# Minibinder variants against an HTH crp-type domain-containing protein

The target was an HTH crp-type domain-containing protein from Alphaproteobacteria.

Target sequence: MDQGVLSSLADRFPFVKAMPVDDFRRFTRVLEFPVLARGQTAYELGDACPNYLMCITGRTRVFKTSDAGREMLLYNVEGGGTCVLTTQCLLSRTNFPAESVAESLTVLAAVPARCFYELMESMPAFREFVIADYTRLLSAMFSFVDALAFQTIEQRLAHRLLAEADAALIVRKTHQQLASEIGSVREIVSRHLGNWGCRGWIETTRGEIRILDRAALASRRPDPA

Starting binder sequence: MTRKERFKEMLEIAEPLLQGADVLIEMGGNSPLSIDLKEELERRKAMYEKMVAILEAAEAAAQ

The predicted pose of the binder on its target:
């Protein structure tokens, strides 16, 4: 086993460096070190996931593709990171739900699936890392995708209120009616209106929304093209 | 990718991620981190389901 690669792994993944010596030997003994060339596909939709993957150097891009060929980026994996969807595949014993492509020469550490399950059972340092890493990466992925999907809800709500307000700056609609009109759900509309009420931009009573600061709401509209 | 397509793709990912969170809870002995993750994924799944239903209904009404 190449000691230079093991040193790089330990530098990129502090939990590996912090292991007791016996655990370090046990963990590193099961590793393989695949290399992906630039442009090489790591996983396609529906592929089995035979390894837990830790990126030492390089970069992969993980994305979903529509029938029309349009891509939605989920996340990238760089040195010190893992591919959260391969972790999900191993945990749930399911197939890869996306696509993954190397954007540069990429060096990985691979834990074979059989060893992954054994280590999760018997090595607390590994299990604790996997739990924390899975949680952190999923939260980041969903926050990124939500930002792209929901930034426009606030803008549409502000535009709708400004368009519907009467001469007294009153909108007579329920949160559910507003949600339906802007393609959202009542919970999200209520959250934005509550926040705006706390900021003093609006005043909400049953069935009515009074605009108190028209300029603040106008600043939430999308910029003209 | 359209808004409906994005929510559908995220819903397809959310379900197996919930299964993964359940496995981690079983292995980790109900870690607060794993329980918080599962609750967040459940909320997101429910939200994505509602958004898909709304967008499908809007498409049907436009026809």

All structures and binding changes described here were computed, not measured.

## Round 1: L33F

With L33F, the binder was predicted to bind about as well as its parent, the starting design. In the binder's second helix, leucine had touched target A132 and T135, whereas phenylalanine met only T135. The larger ring seemed to add nothing, and L33 stayed.

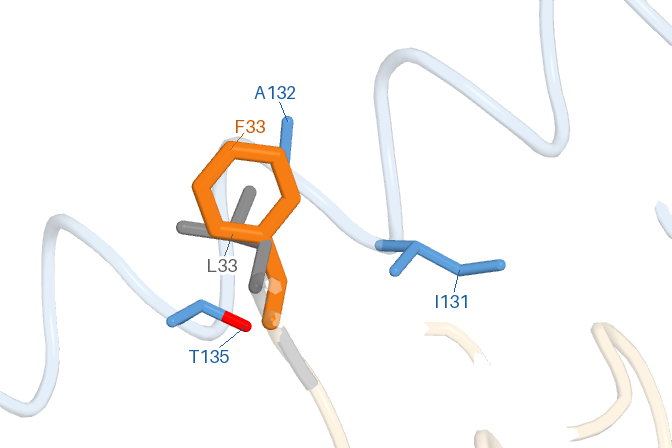
L33F beside target I131, A132 and T135, with the old side chain gray, the new one orange and target residues blue. Each close-up shows one of several predicted models, with close polar atoms joined by dashes; a bond that most other predictions lack is treated as absent in the text.

## Round 2: L17Y

Carrying L17Y, the binder was impaired in predicted binding. This first-helix leucine had rested against target Q88, L138 and F142, with a backbone hydrogen bond and further contact to Y134. Tyrosine could not be placed reliably, so crowding is only a possible explanation. The parent was kept.

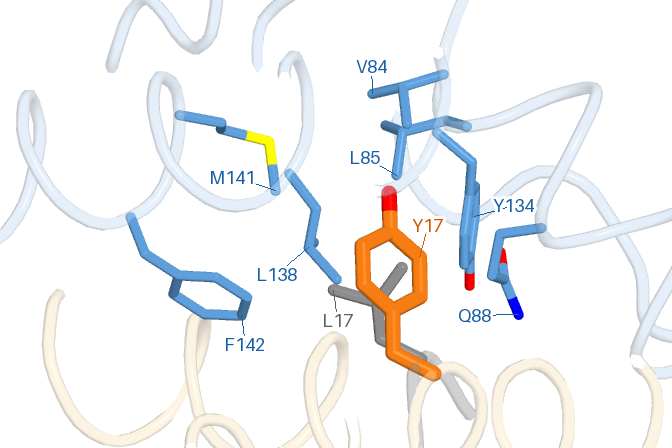
L17Y among target Q88, Y134, L138 and F142.

## Round 3: S34A

The S34A variant's predicted affinity increased greatly, and it became the parent. Serine, in the second helix, had only grazed target I131, and alanine grazed I131 and T135. These faint contacts hardly explained the gain. Alanine may have stabilized the helix or avoided placing a hydroxyl beside a hydrophobic surface.

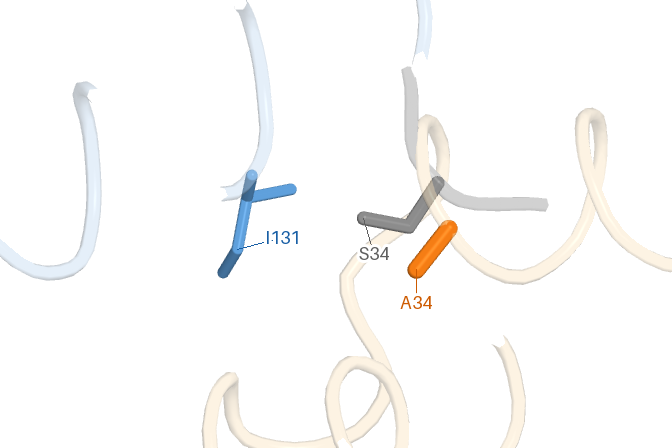
S34A next to target I131.

## Round 4: E9A

E9A left modelled target engagement comparable to the parent's and was not adopted. The first-helix glutamate had formed a salt bridge with target K64. Alanine still touched that lysine, suggesting that the charge pair was dispensable.

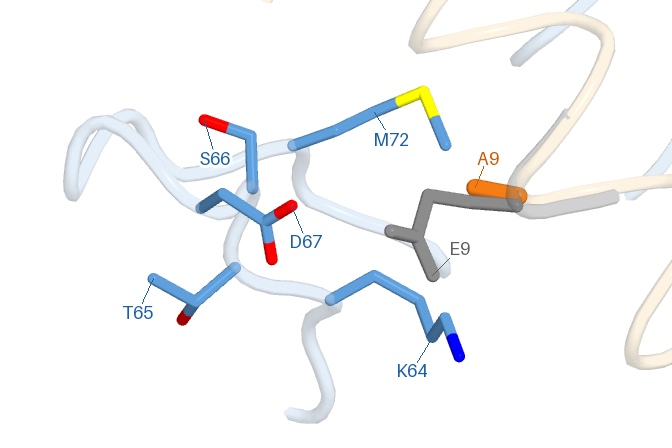
E9A near target K64, S66 and M72.

## Round 5: E9D

Given E9D, the binder was expected to bind far worse, so E9 stayed. Aspartate touched target K64 and M72 without the salt bridge, and binder M1 lost contact with target T65, S66 and R70. Since alanine had lost the same bridge harmlessly, the cost may have come from a poorly paired charge close to the backbone, or from aspartate's low helix propensity.

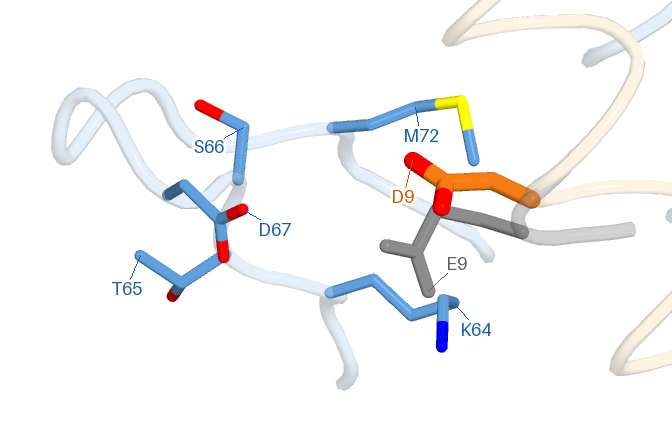
E9D near target K64, D67 and M72.

## Round 6: A34V

Carrying A34V, the binder fell below the parent in predicted binding. Like alanine, valine only brushed target I131 and T135, so its contacts offered no clear cause. Its β-branched side chain may have suited the helix less well. Alanine was retained.

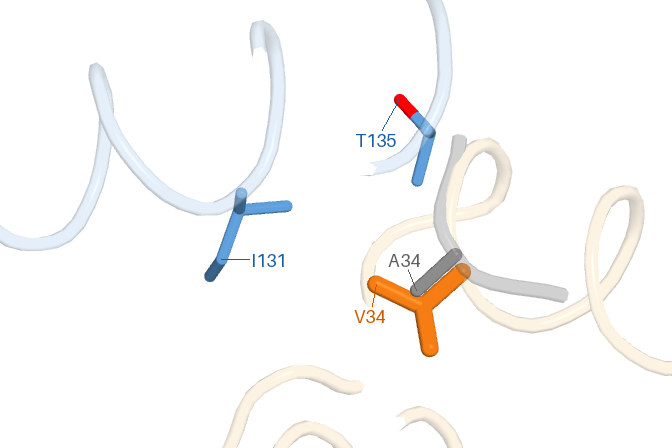
A34V beside target I131 and T135.

## Round 7: R44H

The R44H variant's computed affinity was maintained, and the parent stood. Both side chains lay against target F142 from the second helix, and histidine exchanged arginine's salt bridge to target D146 for a hydrogen bond. Either polar partner appeared to satisfy the aspartate.

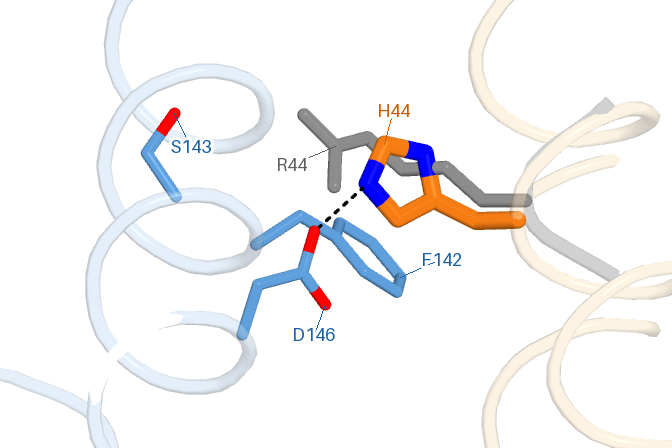
R44H with target F142, S143 and D146.

## Round 8: M1V

M1V improved modelled target engagement and was carried forward. The N-terminal methionine had stretched across target T65, S66, R70, E71 and M72, while valine touched just R70 and M72. Binder R3, E9 and M10 gained contacts with target A149, M72 and M141, respectively, so a compact terminus may have let the first helix settle better.

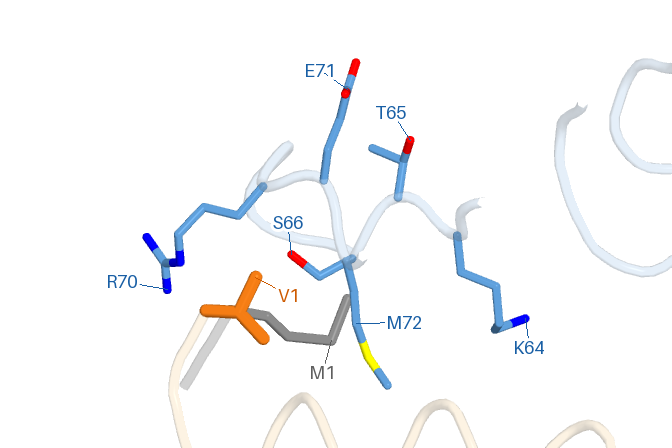
M1V beside target T65, S66, R70, E71 and M72.

## Round 9: A34E

With A34E, the binder was predicted to bind far worse, and the replacement was dropped. Glutamate pressed against target I131, which alanine had scarcely reached, and binder L33 lost target A132. A larger, charged group probably fitted poorly against the hydrophobic isoleucine.

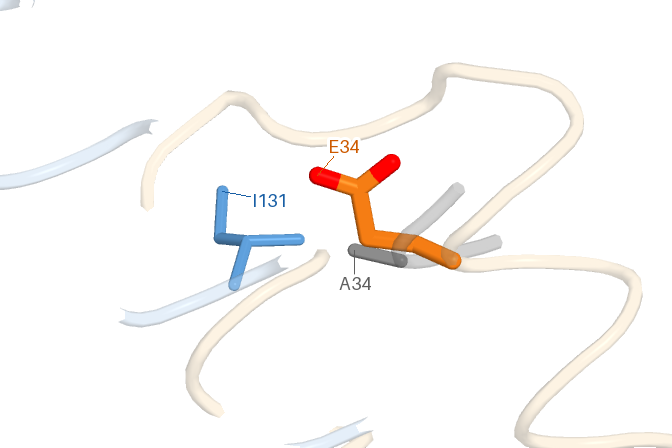
A34E next to target I131.

## Round 10: L37N

Carrying L37N, the binder was severely impaired in predicted binding. The second-helix leucine had nestled against target Y134, T135 and L138, but asparagine reached only T135. Its new hydrogen bond there apparently could not repay the lost hydrophobic contact, and L37 stayed.

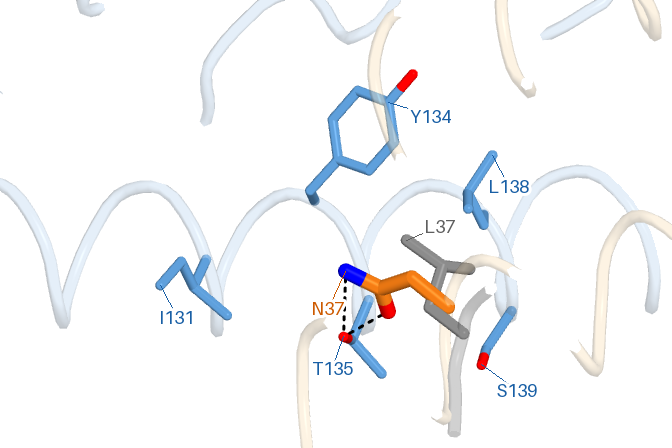
L37N among target Y134, T135 and L138.

## Round 11: E5H

The E5H variant's computed affinity decreased sharply, leaving the parent in place. Early in the first helix, glutamate had hydrogen-bonded to target S66 and formed a salt bridge with target R70. Histidine still touched S66 but made neither bond, and binder V1 and M10 lost target M72. The carboxylate may have helped position this end of the helix.

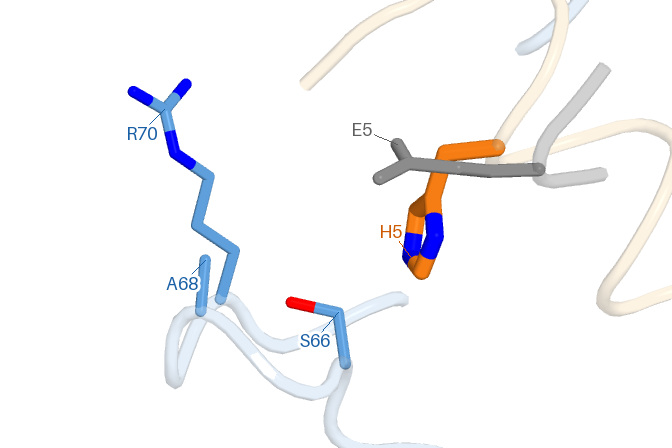
E5H near target S66, A68 and R70.

## Round 12: R3Y

R3Y reduced modelled target engagement and was set aside. The first-helix arginine had touched target A149, while tyrosine also reached T152, I153 and R156. Binder F7, however, lost target F150. The ring may have shifted the helix unfavorably, though the contacts did not clearly explain the decline.

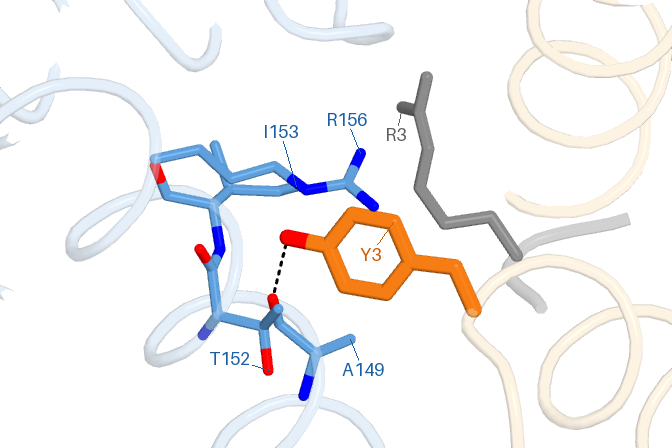
R3Y with target A149, T152, I153 and R156.

## Round 13: V1W

Given V1W, the binder was expected to bind worse, so valine stayed. Tryptophan kept valine's contacts, spread onto target K64, T65, S66 and E71, and hydrogen-bonded to the backbone of target R70. Meanwhile, binder E5 lost its salt bridge to R70, and binder E9 lost target M72. As with methionine, a broad terminal footprint seemed to come at the neighbors' expense.

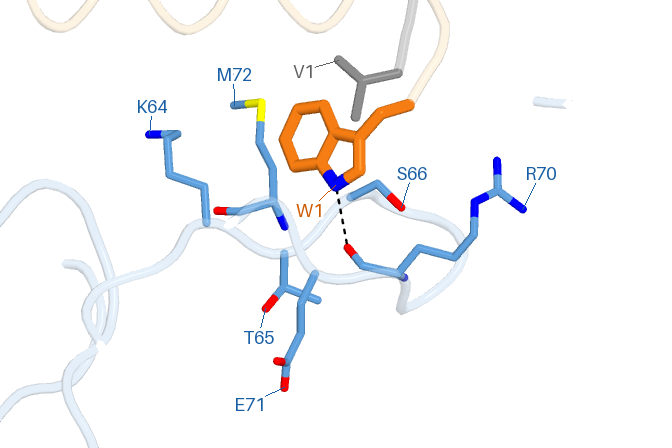
V1W beside target K64, S66, R70 and M72.

## Round 14: L24Q

Carrying L24Q, the binder fell far below the parent in predicted binding. The first-helix leucine had sat among target L91, I131 and Y134, whereas glutamine retained only Y134. A polar amide was presumably a poor match for this hydrophobic patch, and L24 was kept.

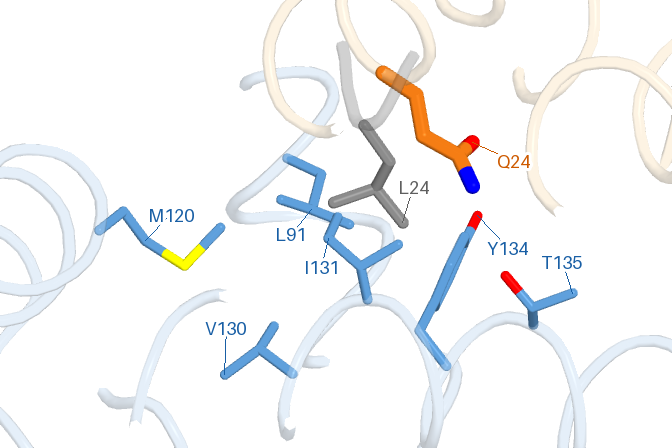
L24Q among target L91, I131 and Y134.

## Round 15: M27E

The M27E variant's computed affinity dropped steeply, and it was discarded. Late in the first helix, methionine had leaned on target M120 and E121. Glutamate left both and only skimmed target R127. Lost nonpolar contact, perhaps with repulsion from E121, was a plausible cause.

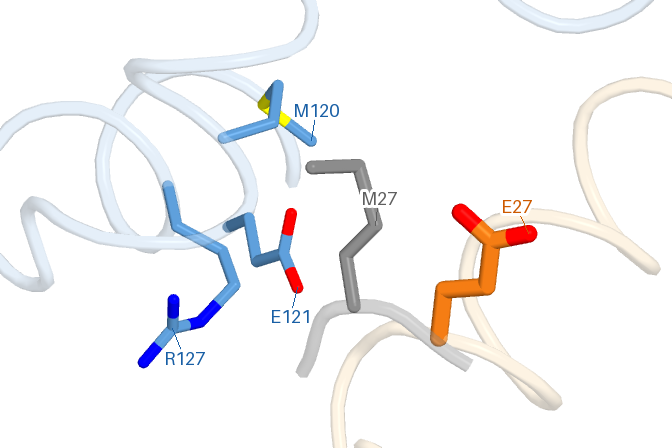
M27E near target M120, E121 and R127.

## Round 16: L17G

L17G improved modelled target engagement, and the variant became the parent. Glycine gave up leucine's side-chain contacts with target Q88, L138 and F142, but kept the backbone hydrogen bond to Y134 and added another to Q88. Binder I13 also gained a backbone hydrogen bond to target Q88 and contacts with M141 and F142. Although glycine usually destabilizes helices, removing bulk may have allowed a closer approach, consistent with tyrosine's poorer result here.

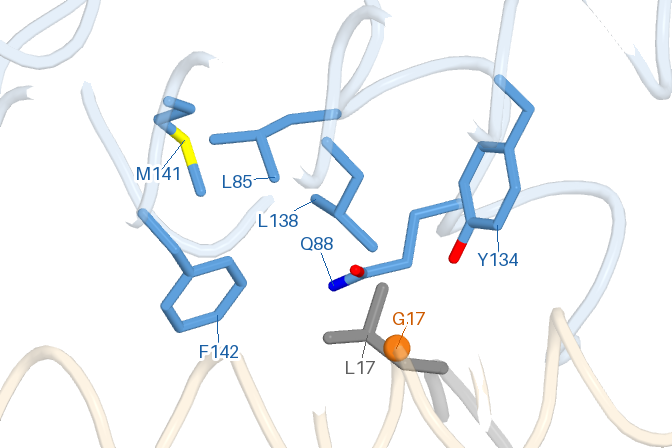
L17G among target Q88, Y134, L138, M141 and F142.

## Round 17: M47F

With M47F, the binder was predicted to bind much as before, and M47 stayed. In the second helix, phenylalanine traded methionine's contact with target I188 for F150. Binder K50, M51 and I54 lost target V185, S184 and G183, respectively, which may have cancelled any benefit from the aromatic pairing.

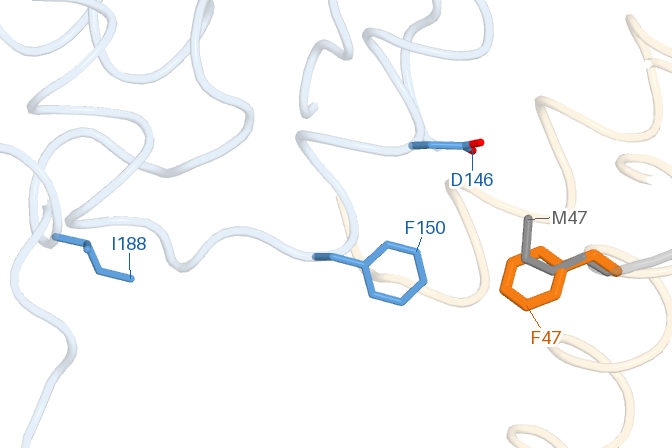
M47F with target D146, F150 and I188.

## The best design and what the predictions favored

The best design carried M1V+L17G+S34A. It was predicted to bind far better than the start, with a confidently modelled interface.

Final binder sequence: VTRKERFKEMLEIAEPGLQGADVLIEMGGNSPLAIDLKEELERRKAMYEKMVAILEAAEAAAQ

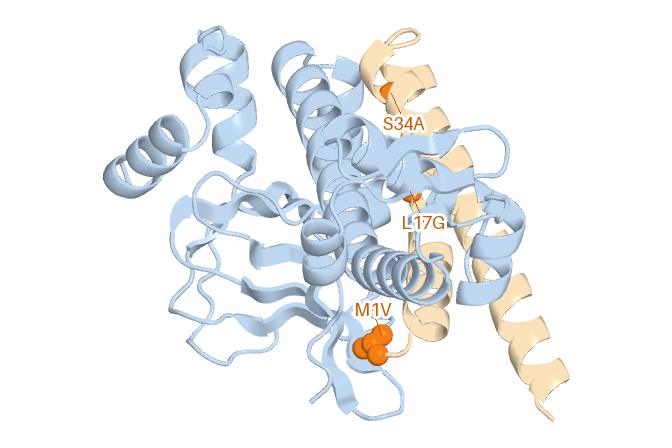
The final complex, with the target pale blue, the binder pale orange and the M1V+L17G+S34A sites as orange spheres.

The predictions favored hydrophobic side chains at binder L24, M27 and L37, facing target L91, M120, I131, Y134 and L138. A polar replacement at each was very costly. Binder M10, I13, L41 and Y48 surrounded target F142 in the final model, but were never varied.

Smaller residues were favored elsewhere on the binder: valine at position 1, glycine at 17 and alanine at 34. Glutamate was much preferred to histidine at 5, although its bonds to target S66 and R70 were absent from the final model. Binder positions 33 and 47 tolerated phenylalanine, 44 tolerated histidine, and 9 tolerated alanine.

The predictions argued against aspartate at binder position 9, against serine, valine or glutamate at 34, and against large aromatics at 1, 3 and 17, even where a ring touched more of the target.